Designing a minibinder for a Vibrionaceae CENP-V/GFA domain-containing protein

The starting design is a 63-residue minibinder that rests two helices and their connecting loop against its target, a CENP-V/GFA domain-containing protein from Vibrionaceae. All structures and binding changes described here are computational predictions, not experimental observations.

Target sequence, possibly one domain of the protein: MTDLTFQCECGQLTGLLVNASPTLGNHLICYCDDCQRFARYLGHEEKWLDEWGGTDIYQVPPANIHIDSGAENLRCVRVKNKGIYRFYANCCRTPIANIPRYKIPLAGIPTRIIHGENKEALVGPVTYTVMGSFANGSPPSQPHPKFSVGALMKVLIFVLKKKLKGSNTPTPFFTPDGKAVSPPEKIADKD

Starting design: GLELRRAERHLKNLQDNLEIVEYYIEQAIEYGNDELYRILIKIKRIYERLIVEAKREVERLRQ

The predicted pose of the binder on its target:
């Protein structure tokens, strides 16, 4: 069994990550200001950020993400104009997925909402840590201050491989015409 | 025919890939990441050349 489950904290939104494996996705930690602002917007930053302000993320193609119940609770915000689409479950303000664009087959799911017997083995070790200039203090991982060339190459290879397979669709986050299923709102307090 | 459809799909794929590269160029600019910007610009130029060639192939196969 290689499927993992995910759910919001109150349990109303539930779903599956199908065909999870160490090669399906990327496990990363991002310290960027936008990820920290999103956690603060949700009102529970201590739940979603590590001691140093990092967000622990498992990136998978949207085609591997299925929502079984509670999709009506999905809401979307963007921290910046033209920023990443950041989906959360409105019922309990649990972060669900961060998606750069409809055409990009990359959805970042907080590892804390993913569950399953073999989660650790299937999600795999942290592959890269990025945007360390925004970290609070000195994370043990010593993240690159921005986004290293090595991390970019890994992300581009992943994206282009999954794009060739059309793995941005089907998706629970966008309509077939490429619009977010909940119209994105911009976070008003950006400083 | 099939060859034309393959050529059109290839052109579309290159155009979509260029859009993805342009997204990452915008991110490199926003975060002041000059090293990534330089590499991404080189990748963009490669796709631009491939798109020119793919357009010529589609045009040739349509006639």
């Amino acid at each position: 069994m290689t499927d993992l489950t995910f759910q919001c904290e109150c349990g109303q939104l539930t779903g599956l990550l199908v065909n999870a494996s160490p090669t399906l996705g990327n496990h990363l930690i991002c310290y960027c200001d936008d990820c920290q602002r999103f956690a603060r917007y949700l009102g529970h930053e201590e739940k979603w950020l590590d001691e140093w302000g990092g967000t622990d993320i498992y990136q998978v193609p949207p085609a591997n993400i299925h929502i079984d119940s509670g999709a009506e609770n999905l809401r979307c915000v963007r921290v910046k104009n033209k920023g990443i689409y950041r989906f959360y479950a409105n019922c309990c303000r649990t972060p669900i997925a961060n998606i750069p664009r409809y055409k990009i087959p990359l959805a970042g799911i907080p590892t804390r909402i993913i569950h399953g017997e073999n989660k650790e083995a299937l999600v795999g070790p942290v592959t890269y840590t990025v945007m360390g200039s925004f970290a609070n203090g000195s994370p043990p991982s010593q993240p690159h201050p921005k986004f290293s060339v090595g991390a970019l190459m890994k992300v581009l290879i992943f994206v282009l491989k999954k794009k060739l397979k059309g793995s941005n669709t089907p998706t629970p986050f966008f309509t077939p015409d490429g619009k977010a299923v909940s119209p994105p709102e911009k976070i008003a307090d950006k400083d | 025919g099939l060859e034309l459809r393959r050529a059109e799909r290839h052109l579309k794929n290159l155009q979509d890939n260029l859009e993805i590269v342009e997204y990452y160029i915008e991110q490199a600019i926003e975060y002041g990441n000059d090293e990534l910007y330089r590499i991404l610009i080189k990748i963009k130029r490669i796709y631009e050349r491939l798109i020119v060639e793919a357009k010529r192939e589609v045009e040739r196969l349509r006639q």

On the binder's first helix, D16 and E19 form salt bridges with target lysines, while I20, Y23 and Y24 cover a largely nonpolar surface that includes target I104, V155 and V159. The binder's loop follows target K146 and F147, and its second helix meets target V149 and L152. Each variant is made from, and compared with, the best design so far, called the template.

1. Binder loop residue N33 lies against target K146 and hydrogen-bonds to the backbone of target F147. Assume N33E is introduced. Is binding predicted to drop? Prediction: No, it is expected to stay about level, and the template stands. E33 only grazes the target and loses the hydrogen bond. New packing by the binder's first helix on target K103 and L160 may compensate.

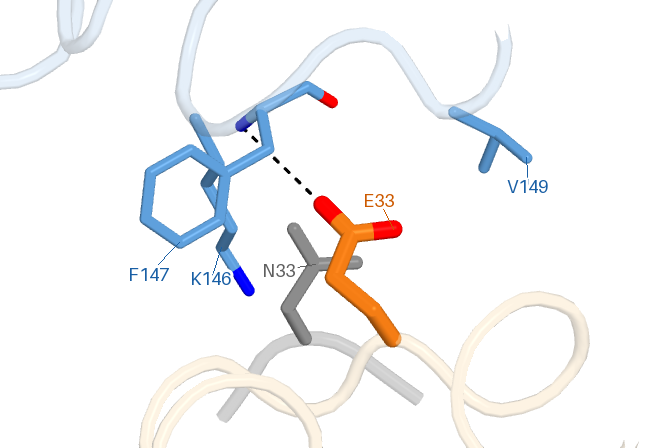
N33E beside target K146, F147 and V149, with the old side chain gray, the new one orange and target residues blue. Only one of the repeated predictions is pictured each time, with dashes for its possible hydrogen bonds; some don't hold up in repeat predictions, and the text doesn't count them.

2. Binder D16 forms salt bridges with target K103 and K163, and binder Y23 rests on target P100, R101 and I104. Which direction does affinity move with D16L and Y23H? Prediction: Downward in the model, so neither is kept. The variant cannot be placed reliably on the target. Leucine cannot pair with lysine's charge and histidine offers a smaller ring, so either could be responsible.

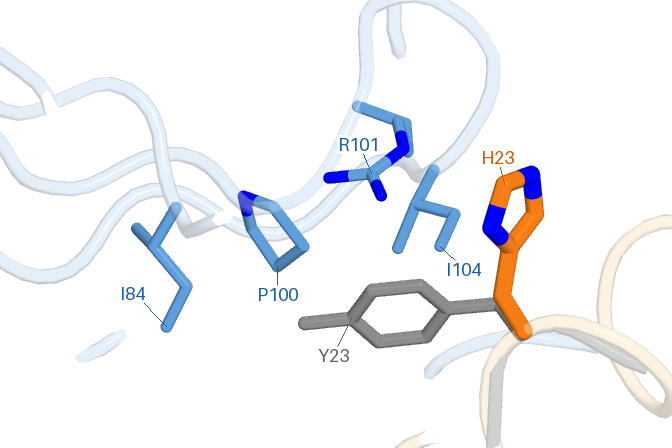
Y23H laid onto the template's pose, near target I84, P100, R101 and I104.

3. E35, early in the binder's second helix, touches target V149. How would you characterise the binding outcome of E35R? Prediction: Modelled binding is essentially unchanged, and the template stays. R35 still touches target V149, suggesting that this contact depends on the side chain's hydrocarbon stem more than its charge.

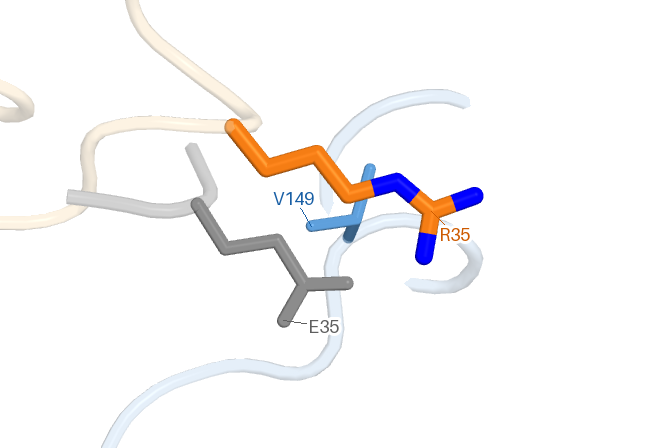
E35R next to target V149.

4. Binder G32, in the loop, hydrogen-bonds through its backbone to target K146, while binder E35 leans on target V149. Good or bad for binding: G32D with E35Y? Prediction: Bad, as computed, and both are discarded. No dependable bound arrangement emerges, so contacts cannot explain the loss. Aspartate might disturb the turn, or the tyrosine ring might fit poorly.

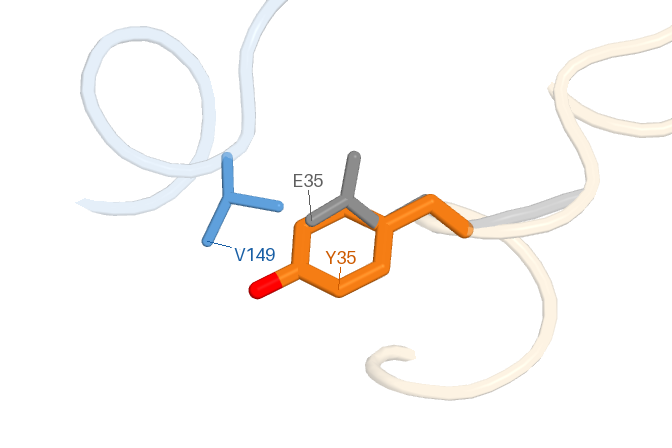
E35Y superimposed on the template's pose, beside target V149.

5. I20, on the binder's first helix, nestles among target I104, V159 and K163. Is I20L a good idea or a bad idea for binding? Prediction: A bad idea; predicted binding drops, and I20 stays. The variant's position on the target is uncertain. Since leucine matches isoleucine in size and is similarly nonpolar, the site probably cares about where the side chain branches.

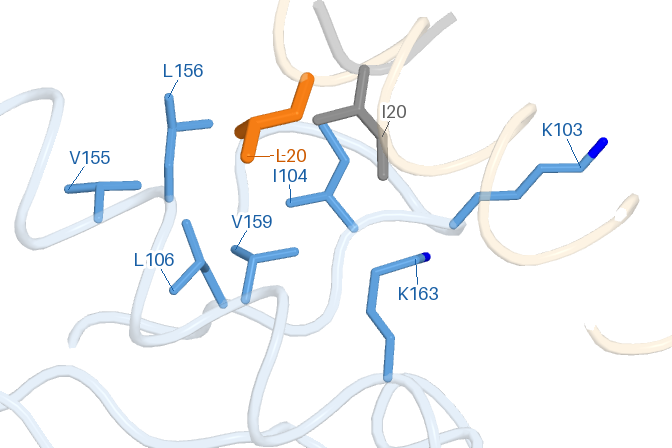
I20L among target K103, I104, L106, V155, L156, V159 and K163.

6. On the same helix, binder E19 pairs with target K103, and binder Y24 covers target V155 and L156. Assume E19P and Y24V are introduced. Is binding predicted to drop? Prediction: Yes, it is expected to fall, and the template is retained. The model finds no trustworthy placement. Proline removes a charge and tends to break helices, while valine has less reach than tyrosine; either may contribute.

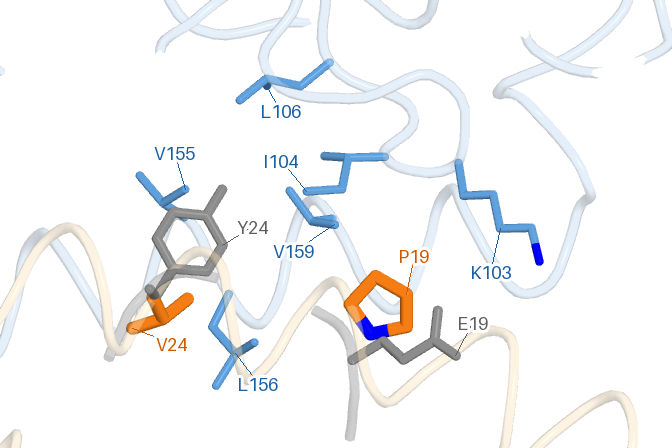
E19P and Y24V with target K103, I104, L106, V155, L156 and V159.

7. Binder Y31, ending the first helix, touches target M131 and hydrogen-bonds to target K80 and, through its backbone, K146. Binder I39, on the second helix, contacts target V149. Which direction does affinity move with Y31F and I39L? Prediction: Computed affinity stays roughly put, and neither is adopted. F31 loses those hydrogen bonds but lies against target M131 and F147, while L39 shifts to target M153. The new nonpolar contacts may offset the losses.

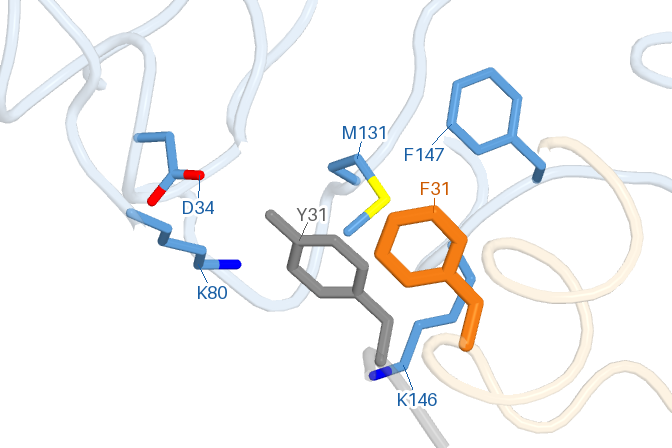
Y31F amid target D34, K80, M131, K146 and F147.

8. L36, on the binder's second helix, sits against target F147 and L152. How would you characterise the binding outcome of L36N? Prediction: Greatly improved binding in the model, making this variant the template. N36 keeps the contact with target L152 and hydrogen-bonds to the backbone of target F147. Its amide probably helps by satisfying a polar backbone group in the target's loop, which leucine's side chain cannot do.

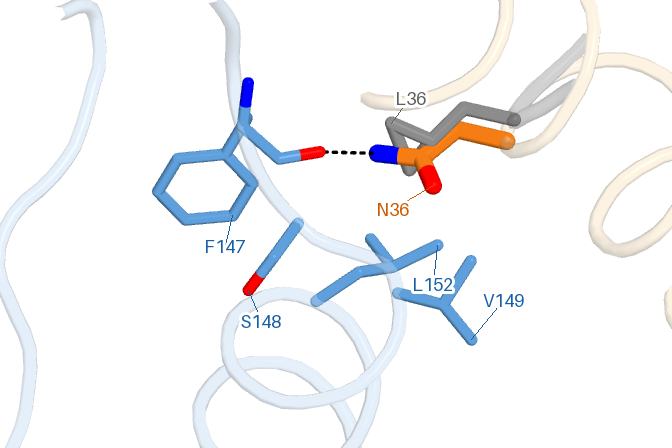
L36N facing target F147, S148, V149 and L152.

9. Binder Y23 contacts target P100, R101 and I104, and its neighbour Y24 contacts target V155 and L156. Good or bad for binding: Y23W with Y24F? Prediction: Good; predicted binding improves, and both join N36 in the template. The rings keep their partners, with W23 also reaching target I84 and F24 reaching target L152. Broader nonpolar coverage is the likely reason, though neither mutation is tested alone.

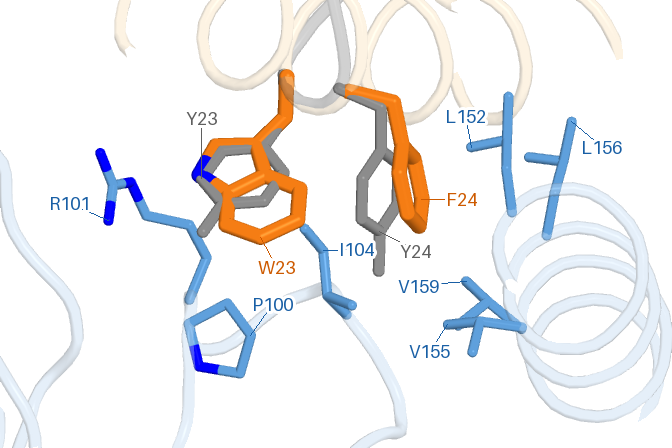
Y23W and Y24F against target P100, R101, I104, L152, V155, L156 and V159.

10. I43, on the binder's second helix, only brushes target L156. Is I43E a good idea or a bad idea for binding? Prediction: A bad idea; modelled binding weakens, so I43 remains. E43 makes no lasting contact with the target, and so small a contact change explains little. A charge may be unwelcome beside this nonpolar surface, or may unsettle the binder's own packing.

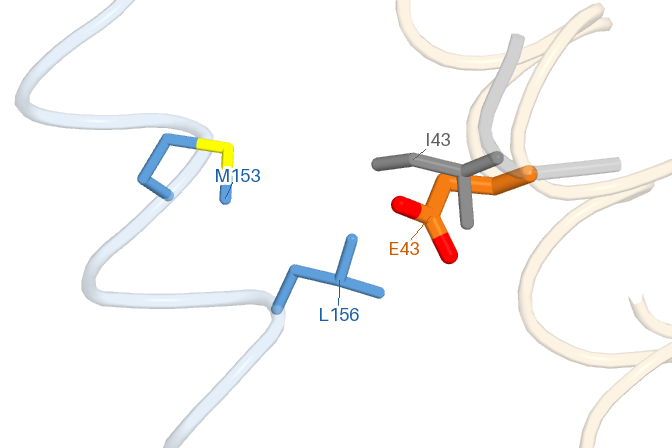
I43E near target M153 and L156.

11. Binder E30, late in the first helix, forms a salt bridge with target K80 but lies near the like-charged target D34. Binder Y47, on the second helix, skims target L160. Assume E30K and Y47H are introduced. Is binding predicted to drop? Prediction: No, it is expected to hold about level, leaving the template unchanged. K30 pairs with target D34 but now sits near target K80, apparently an even trade of attraction and repulsion. H47 has no stable target contact.

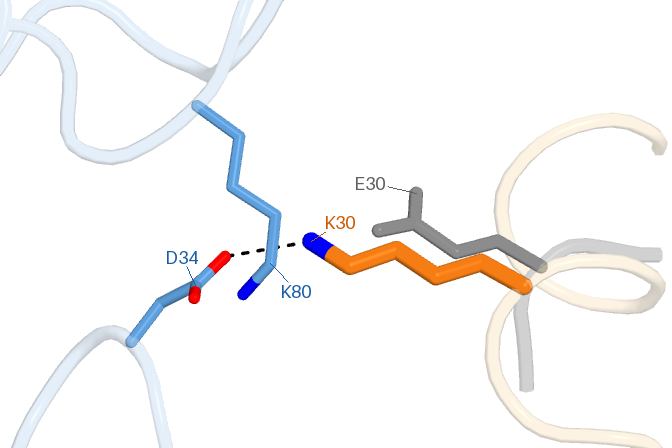
E30K with target D34 and K80.

12. Binder F24 lies across target L152, V155 and L156, while binder E30 pairs with target K80. Which direction does affinity move with F24M and E30D? Prediction: Sharply downward, as computed, and both are dropped. M24 no longer reaches target L152, and the shorter D30 loses the salt bridge. Thinner packing, lost charge pairing or both could account for the fall.

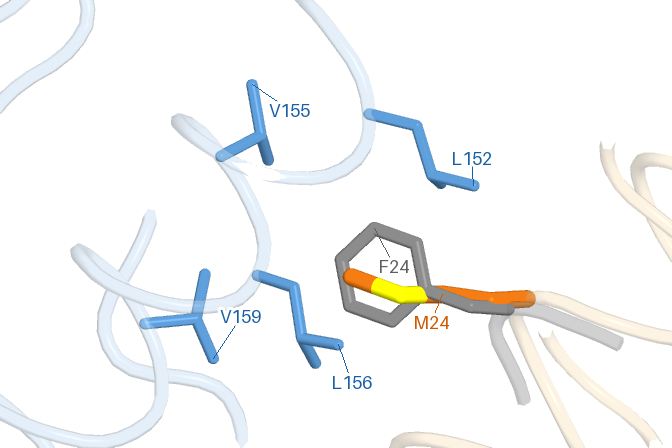
F24M beside target L152, V155, L156 and V159.

13. Binder E35 still rests on target V149. How would you characterise the binding outcome of E35K? Prediction: Expected binding is about the same, so the template keeps E35. K35 preserves the contact, as arginine does, which supports the idea that a long, flexible side chain of either charge serves here.

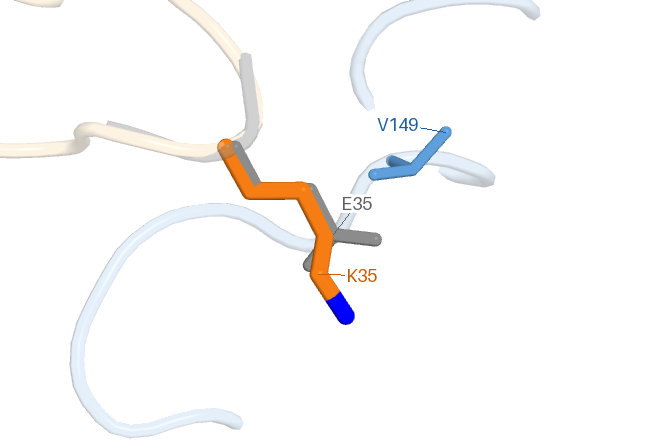
E35K alongside target V149.

14. Binder N17, on the first helix, touches target L160, and the backbone of binder G32 hydrogen-bonds to target K146. Good or bad for binding: N17S with G32E? Prediction: Good; computed affinity rises, and both enter the template. S17 scarcely reaches target L160, E32 keeps the backbone bond, and binder N13 gains contact with target L164. These small shifts do not clearly explain the gain or show which mutation supplies it, but the loop evidently does not require glycine.

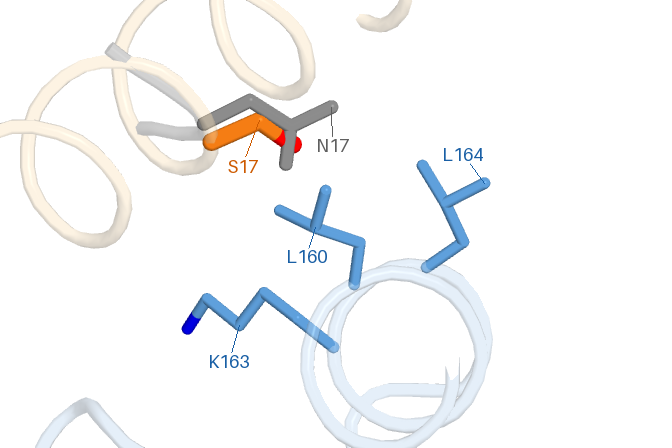
N17S near target L160, K163 and L164.

15. Binder F24 covers target L152, V155 and L156, while binder N36 touches target L152 and hydrogen-bonds to the backbone of target F147. Is F24Y with N36P a good idea or a bad idea for binding? Prediction: A bad idea; predicted binding falls, and neither is kept. Y24 retains the same partners, but P36 loses its predecessor's contacts and meets target V149 instead. The missing hydrogen bond is a plausible cause, although tyrosine's hydroxyl may also suit the nonpolar patch poorly.

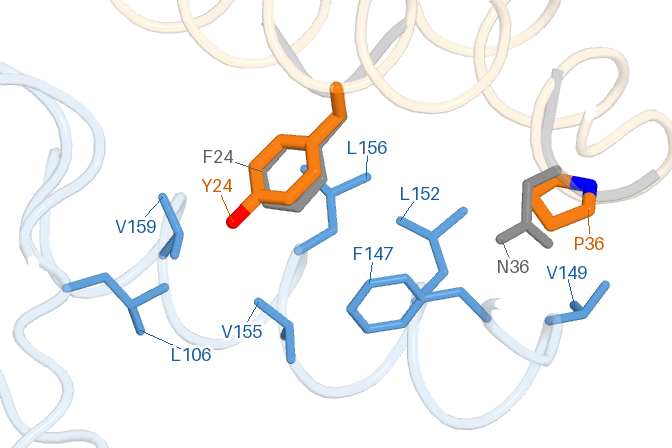
F24Y and N36P with target L106, F147, V149, L152, V155, L156 and V159.

The best design overall is variant 14, carrying N17S, Y23W, Y24F, G32E and L36N. It is predicted to bind far better than the starting design, and its interface is modelled with confidence.

Final design: GLELRRAERHLKNLQDSLEIVEWFIEQAIEYENDENYRILIKIKRIYERLIVEAKREVERLRQ

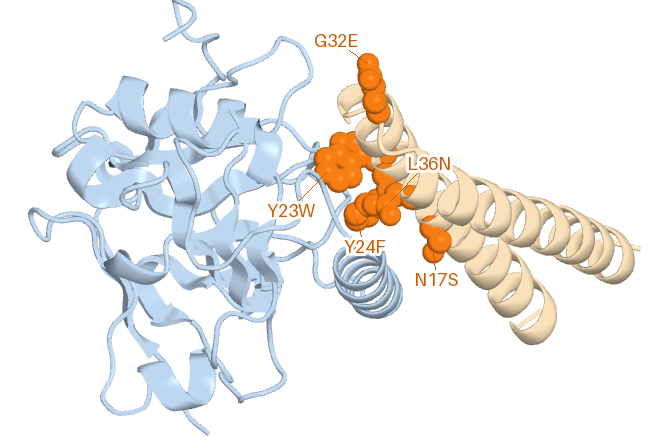
The whole final complex, with the target pale blue, the binder pale orange and side chains that differ from the start as orange spheres.

What does this target want from a binder? The predictions favor a nonpolar centre on the first helix: isoleucine at 20 against target V159 and L160, tryptophan at 23 against target I84, P100 and I104, and phenylalanine at 24 against target L152, V155 and L156, with the two rings supported as a pair. The clearest single gain comes from asparagine at binder position 36, which joins binder N33 in hydrogen-bonding to the backbone of target F147.

Around this centre, the favored design keeps glutamates at 19 and 30 facing target K103 and K80, retains isoleucine at 43, and combines serine at 17 with glutamate at 32. Binder position 35 accepts either charge. The predictions argue directly against leucine at 20 and glutamate at 43. On the weaker evidence of paired mutations, they also discourage proline in the binder's helices, smaller side chains at 23 and 24, removing the acid at 16, shortening the one at 30, and combining G32D with E35Y.